Antibody replacements against L-rhamnose mutarotase

The target was L-rhamnose mutarotase from Burkholderia ambifaria. Its site comprised a hydrophobic patch formed by strands and helices, and an adjacent loop rich in charged residues.

Target sequence: METIAFRMRLHPGKRDEYRRRHDAIWPELADALRAAGISDYWIFLDEDTHHLFAVLKRPIGHRIAQLAETDVMRRWWAYMADLMATGPDGRPVEKSLEPMFHLE

Starting antibody Fv: VH: QVQLVQSGAEVKKPGASVKVSCKASGYTYTNLVINWVRQAPGQGLEWMGWIKINSGDTDYAQKVQGRVTMTADTSTSTAYMDLRSLRSDDTAVYYCARFKAVSDSPNGGVWGQGTTVTVSS VL: DIVMTQTPLSLSVTPGQPASISCKSSQSQNYVFLPESLYWYLQKPGQPPQLLIYEVSKRASGVPDRFSGSGSGTDFTLKISRVEAEDVGIYYCMQVDNETATFGQGTKVEIK

Here is the predicted structure of the unmutated complex.
């Protein structure tokens, strides 16, 4: 079981809508996330920079790559796209973060 | 169907500016990102930057930073690329393109027909 | 800045024979959720580029199954299992990251 982190970026002024959509997360998406092996999935907002910091746990042999191929995950990205900073192909920005310290 | 239609060919002198338009039609997208790509005669493709139509957000390639301005008119779904202080090596075909997004169907992605800009004295 | 290096820069192929084009990126993408953003285009003379492959290995609609993409990290390959006359043109790989897009130099494919 490993803990990983990455950041995304939210458009200014979209905090409440971002939260509302996640509070009403699709049951099919939540099931797909769990089936991929994801647990303890947190997303934190730094409102000064609009960065979203995501932290999650995944086992060796997780199925996150297969999750990216599912219809429900791609529909979710399309649904969330108006709130998120994106790159040249319209995909949401994603930057992996390096672990710097862990206290057991 | 989404289509990108560009303005016509331009002939310019060194030091002038050119403004190329790219009109998107067929769909209204809230997250439409238009890229500008140019190709000098006999050369490869060179990415210049992008603009998000609805917000005006842009990012430019380092090579053209300071000489290019990309703008948009959301009411007409039209993107513009303004290149200033033209030199002879800016002679190229200029394309606008929507790259296929991760959320698109397999039919996503479209290129404009290209706009020839010739810079000569 | 990302640099995309294609090899070879030119191919002359007998009709019906396979062809292979390499594309090497100076940086690996290392996404957690997102698929790798590697594209292949064909540009025929006088035309805009046409999308062949997206997300490394997925064929765009209408692209024949003789075209296949593969690879990961920094090394990517386009294969044409049996080259046909209509496949003539210049092939480009492209990588998109969070901020920029970068094209390879192009590979000219000709029939001999």
């Amino acid at each position: 079981m490993e803990t990983i982190a990455f950041r995304m970026r939210l458009h200014p002024g979209k905090r409440d809508e971002y939260r509302r959509r996640h509070d009403a997360i699709w049951p099919e998406l939540a099931d797909a996330l769990r089936a991929a092996g994801i647990s303890d999935y947190w997303i934190f907002l730094d409102e000064d920079t609009h960065h979203l910091f995501a932290v999650l746990k995944r086992p060796i042999g997780h199925r996150i790559a297969q999750l990216a191929e599912t219809d429900v995950m791609r529909r979710w990205w399309a649904y969330m796209a108006d709130l998120m900073a994106t790159g040249p192909d319209g995909r949401p920005v994603e930057k992996s973060l390096e672990p710097m310290f862990h206290l057991e | 169907q989404v289509q990108l239609v560009q303005s016509g060919a331009e002939v310019k002198k060194p030091g002038a500016s050119v403004k190329v338009s790219c009109k998107a039609s067929g769909y209204t997208y809230t997250n439409l990102v238009i890229n500008w790509v140019r190709q000098a005669p006999g050369q490869g493709l060179e990415w210049m930057g992008w603009i998000k139509i609805n917000s005006g957000d842009t990012d430019y390639a380092q090579k053209v930073q300071g000489r290019v301005t990309m703008t948009a008119d959301t009411s007409t779904s039209t993107a513009y690329m303004d290149l200033r202080s033209l030199r002879s090596d800016d002679t190229a075909v200029y394309y606008c393109a929507r790259f296929k997004a991760v959320s698109d169907s397999p039919n996503g992605g479209v290129w404009g027909q290209g706009t020839t800009v010739t810079v000569s004295s | 800045d990302i640099v995309m290096t294609q090899t070879p820069l030119s191919l002359s192929v007998t009709p019906g024979q396979p062809a292979s084009i390499s594309c090497k990126s100076s940086q690996s993408q290392n996404y957690v959720f997102l698929p790798e953003s590697l594209y292949w285009y064909l540009q025929k003379p006088g035309q805009p580029p046409q999308l062949l492959i997206y997300e490394v290995s997925k064929r765009a609609s209408g692209v024949p199954d003789r075209f296949s993409g593969s690879g990961s990290g920094t090394d990517f390959t386009l294969k044409i299992s049996r080259v046909e006359a209509e496949d003539v043109g210049i092939y480009y790989c492209m990588q998109v990251d969070n901020e920029t897009a970068t094209f390879g130099q192009g590979t000219k494919v000709e029939i001999k």

Heavy- and light-chain residues carry the prefixes H: and L:, target residues have no prefix, and numbering is sequential along each chain. Every structure and binding outcome here came from computation rather than experiment. Each trial was made on the best design so far, the incumbent.

Trial 1. In the presence of H:N35A and L:P35D, predicted binding appeared greatly diminished. H:N35 had hydrogen-bonded to the P88 backbone, while L:P35 had rested on W77 and bonded through its backbone to R91. Alanine lacks the bonding amide, and aspartate may suit an aromatic neighbour poorly, but the variant could not be placed reliably enough to check either idea.

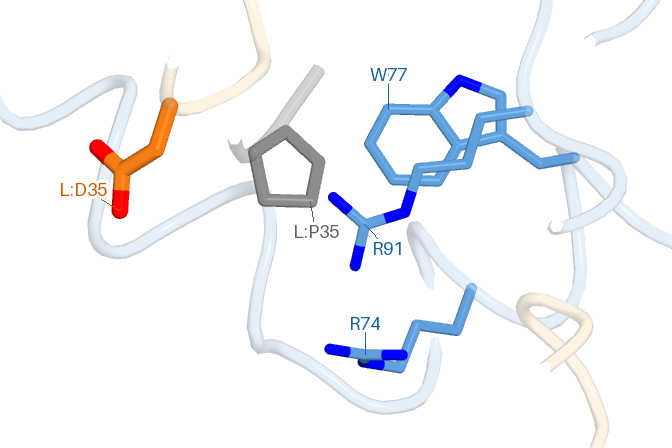
L:P35D near R74, W77 and R91, with the old side chain gray, the new one orange and target residues blue. Here and below, any dashes link polar atoms that lie close in one sampled model; a bond that most other predictions lack is treated as absent in the text.

Trial 2. There was reason to expect that H:V33Y and H:F99N made binding neither stronger nor weaker. Position H:33 moved its contact from P88 to G90, while H:N99 stayed against D89 and traded packing on P88 for a hydrogen bond to its backbone. These exchanges may have balanced, and the incumbent stayed.

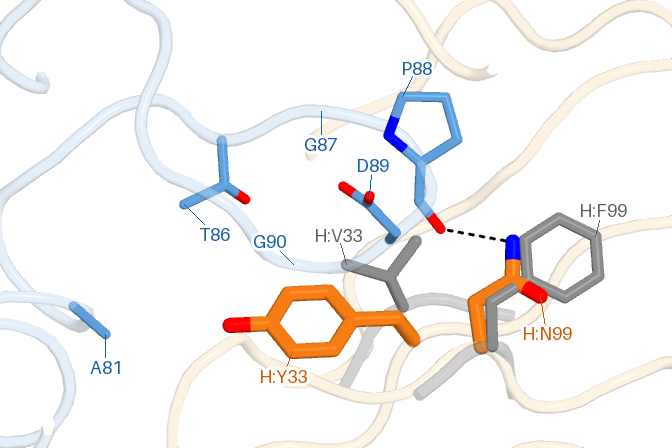
H:V33Y and H:F99N beside the target loop from T86 to G90.

Trial 3. Modelled binding strength for the H:V102Y and L:V96K variant seemed far lower than for the incumbent. The pose shifted, with the tyrosine bonding to D89 but giving up the valine's contact with W77. The lysine lost the packing of L:V96 on P88 and D89. Added bulk or charge may have unseated the antibody around P88.

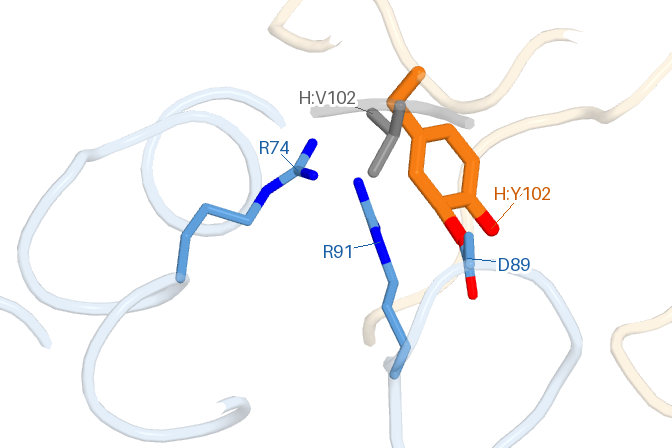
H:V102Y near R74, D89 and R91, with the old binder overlaid on the new pose.

Trial 4. For H:A101S and L:N30D, the predicted direction of binding was upward. H:A101 had only grazed the target loop, whereas serine hydrogen-bonded to the D89 backbone. L:D30 preserved a backbone bond to S96. The new hydroxyl was a plausible cause, though it was not tested alone. Both replacements were carried forward.

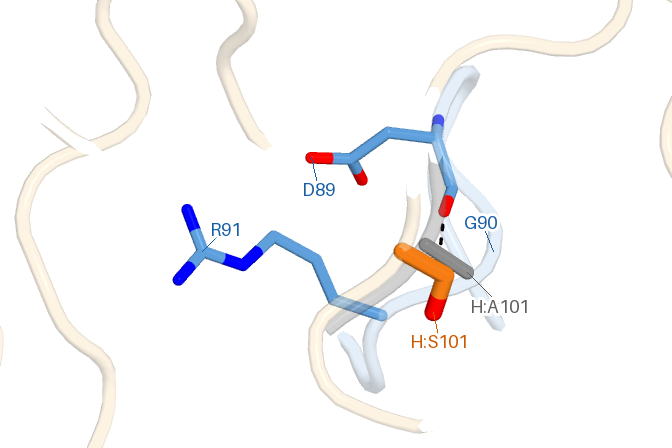
H:A101S beside D89, G90 and R91.

Trial 5. Versus the incumbent, the L:E36D and L:E99D variant was predicted to bind about equally well. Before and after shortening, these acidic side chains merely brushed R91 and P88, respectively, which probably left little to gain or lose. The pair was not kept.

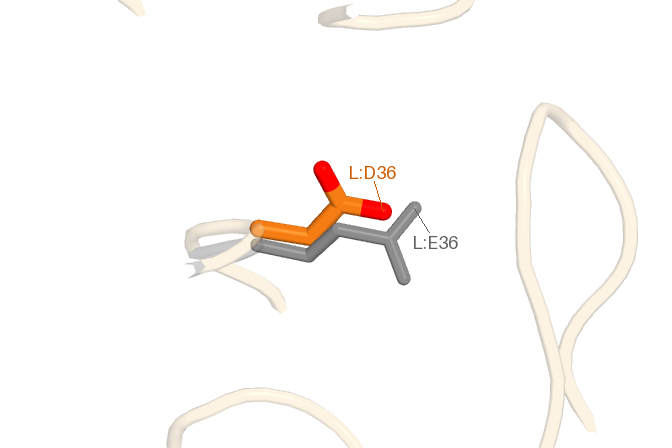
L:E36D, with no target residue near enough to draw.

Trial 6. With L:F33V and L:E55Y present, computed binding appeared sharply diminished. L:F33 had nestled among F6, L33, I38, Y41, L56, I64 and L67 of the target; the smaller valine reached only F6 and I64. Tyrosine also removed the salt bridge from L:E55 to R74. An underfilled hydrophobic pocket and a lost charge pair could both have contributed.

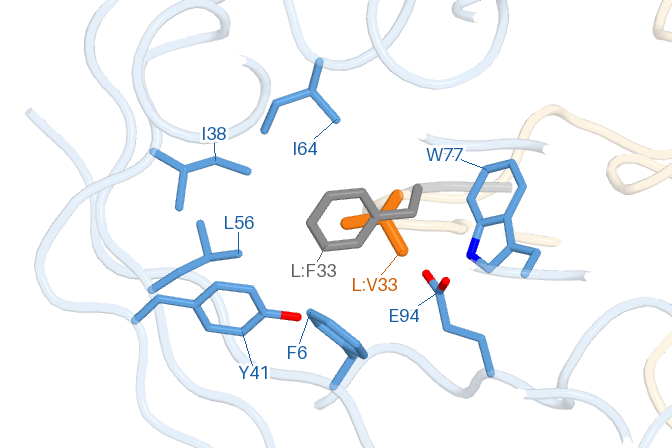
L:F33V among F6, I38, Y41, L56 and I64.

Trial 7. There was reason to expect that L:V32M and L:N98E made binding weaker. Methionine retained the valine's contacts with I4, F6 and E94. Glutamate lay against V93 and K95 but lacked the asparagine's hydrogen bond to the E94 backbone, perhaps because a carboxylate cannot donate one. Some heavy-chain packing on P88 also disappeared.

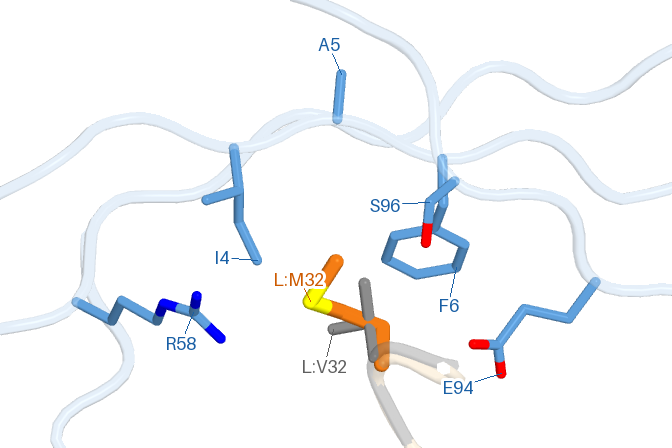
L:V32M near I4, F6 and E94.

Trial 8. Predicted binding strength with H:F99W and L:L34Y seemed lower than for the incumbent. Tryptophan kept contact with P88 but lost D89. Tyrosine touched the same residues as leucine, W77, R91, P92 and E94, yet lost the backbone bond to E94. The larger side chains may have disturbed a close fit.

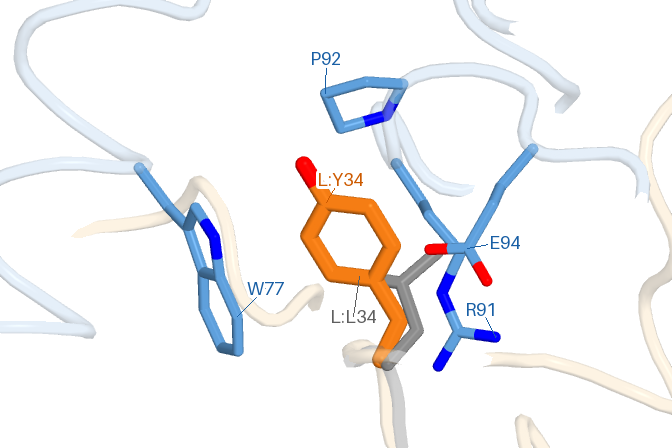
L:L34Y among W77, R91, P92 and E94.

Trial 9. For H:N35I and H:W50V, the computed direction of binding was steeply downward. Both new residues still touched P88, but isoleucine could not hydrogen-bond to its backbone, and valine did not reach G87 as tryptophan had. H:V33 and H:F99 also lost P88. Hydrophobic contact alone seemed insufficient to seat this turn.

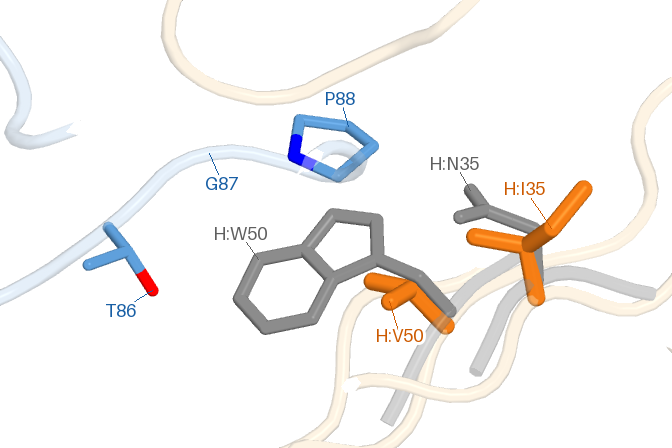
H:N35I and H:W50V beside T86, G87 and P88.

Trial 10. Versus the incumbent, the H:G109N and L:E99D variant was predicted to bind slightly better. Position H:109 had no stable target contact in either form, and L:99 remained at the fringe of P88. H:S103 gained packing on W77, but contacts at the replaced positions did not explain the result. Both replacements joined the incumbent.

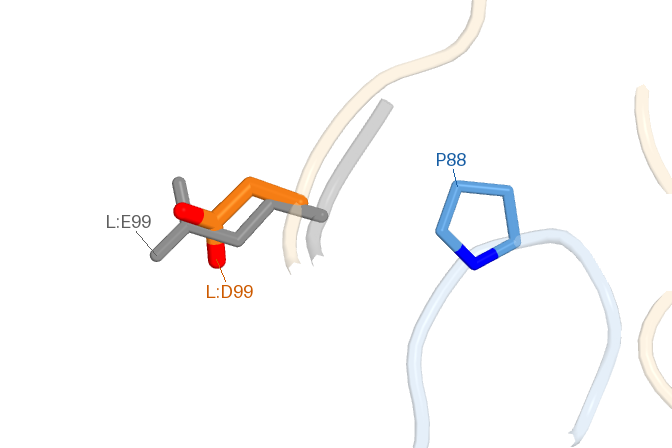
L:E99D near P88.

Trial 11. In the presence of H:V102F and L:S37G, modelled binding appeared diminished. Phenylalanine kept the valine's packing on W77 and R91, adding P92 and a backbone bond with D89. Glycine, however, surrendered the serine's hydrogen bonds to D89 and R91, a loss that may have outweighed those additions.

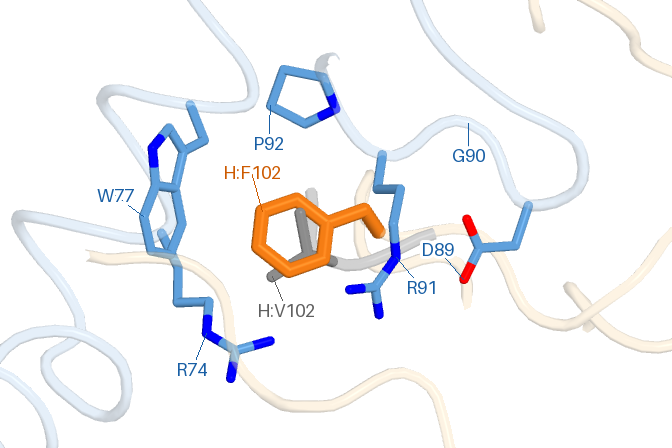
H:V102F near W77, D89, R91 and P92.

Trial 12. H:S101Y and H:V102F together were expected to leave binding about unchanged. Tyrosine exchanged the serine's bond to the D89 backbone for packing on D89 and G90, while phenylalanine added contacts with R74 and P92. The incumbent stayed. Tolerance of phenylalanine here suggested, without proving, that L:S37G had been the liability in the previous trial.

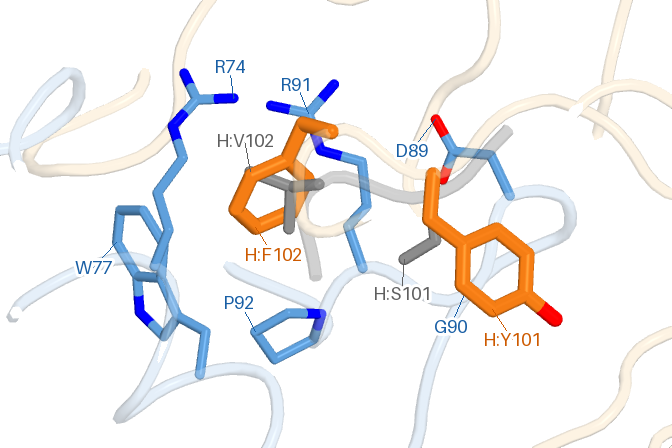
H:S101Y and H:V102F beside R74, W77 and the loop from D89 to P92.

Trial 13. Computed binding strength for H:V102P seemed slightly lower than for the incumbent. Proline abandoned the valine's packing on W77 and R91, possibly by reshaping the antibody loop. H:S103 and H:D104 picked up interactions with R74, including a salt bridge from the aspartate, which may have softened the loss.

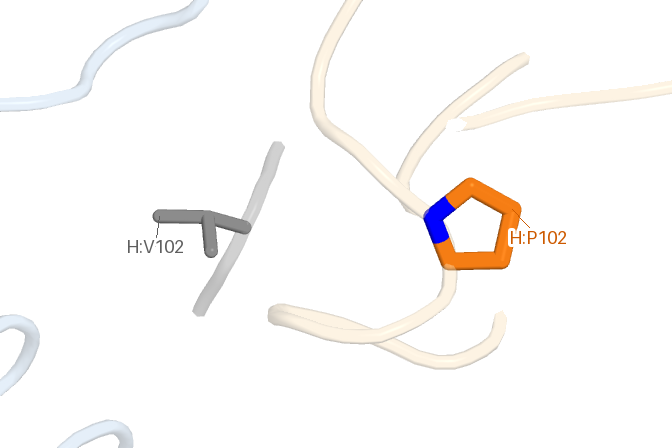
H:V102P, with the old binder overlaid on the new pose and no target residue near enough to draw.

Trial 14. For H:K52H, the predicted direction of binding was upward. Lysine had hydrogen-bonded to the target's H11 and T86, which histidine only skimmed, so local contacts did not explain the gain. Elsewhere, H:S101 gained a bond to the G90 backbone and L:P35 reached A68. A shorter, largely neutral side chain may have let the interface settle differently. The replacement was kept.

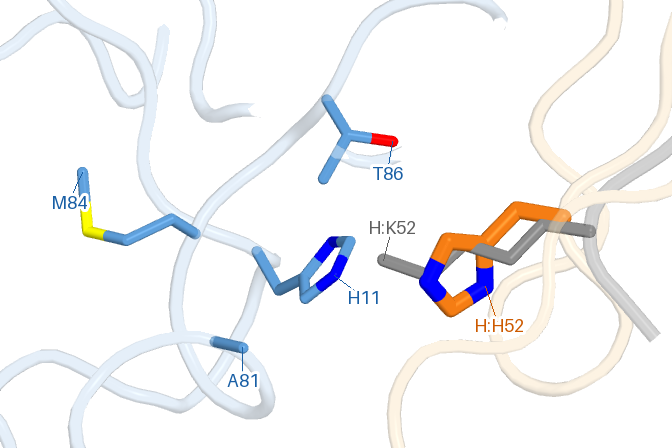
H:K52H near the target's H11, A81, M84 and T86.

Trial 15. Versus the incumbent, the L:Y31R and L:L34F variant was predicted to bind worse. Arginine gave up the tyrosine's packing on E94 and brought a positive charge close to R91. Phenylalanine retained the leucine's packing but lost its backbone bond to E94, as tyrosine had in trial 8. Both repulsion and a displaced backbone were plausible causes.

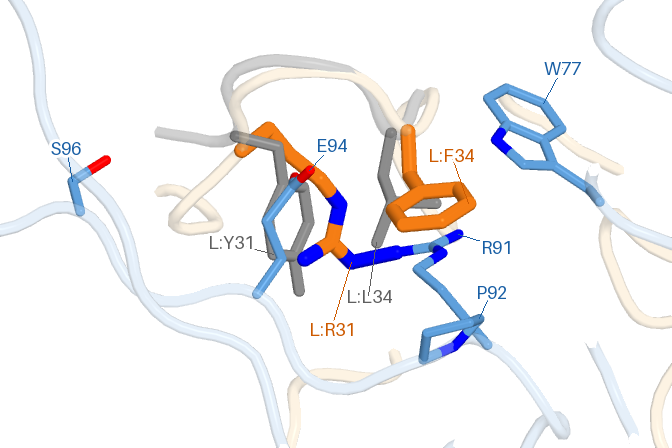
L:Y31R and L:L34F near W77, R91, P92 and E94.

The best design emerged from trial 14 and carried H:K52H, H:A101S, H:G109N, L:N30D and L:E99D. Its interface was modelled with confidence, and it was predicted to bind far better than the start.

Final antibody Fv: VH: QVQLVQSGAEVKKPGASVKVSCKASGYTYTNLVINWVRQAPGQGLEWMGWIHINSGDTDYAQKVQGRVTMTADTSTSTAYMDLRSLRSDDTAVYYCARFKSVSDSPNGNVWGQGTTVTVSS VL: DIVMTQTPLSLSVTPGQPASISCKSSQSQDYVFLPESLYWYLQKPGQPPQLLIYEVSKRASGVPDRFSGSGSGTDFTLKISRVEAEDVGIYYCMQVDNDTATFGQGTKVEIK

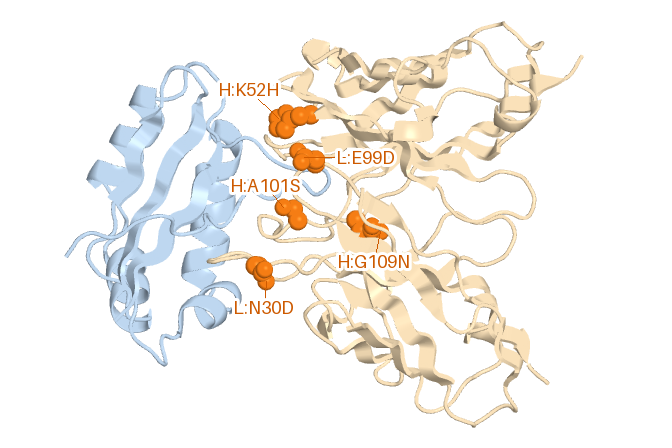
The final complex, with the target pale blue, the binder pale orange and side chains differing from the start as orange spheres.

The predictions favored a light-chain CDR1 that filled the hydrophobic pocket with a large aromatic at L:33, flanked by aliphatic L:V32 and L:L34, all three bonding through their backbones to E94. Around P88 they favored an amide at H:35, a broad ring at H:50 and a compact hydrophobe at L:96. Hydroxyls at H:101, L:37 and L:39 engaged the stretch from D89 to R91, valine at H:102 covered W77 and R91, and acidic L:E55 paired with R74. Histidine was preferred to lysine at H:52.

Most replacements came in pairs, so individual preferences remained inferences. The predictions disfavored designs that shrank L:F33, put aromatics at L:34, stripped hydrogen bonds from H:N35, L:S37 or L:N98, or placed positive charge at L:31 or L:96.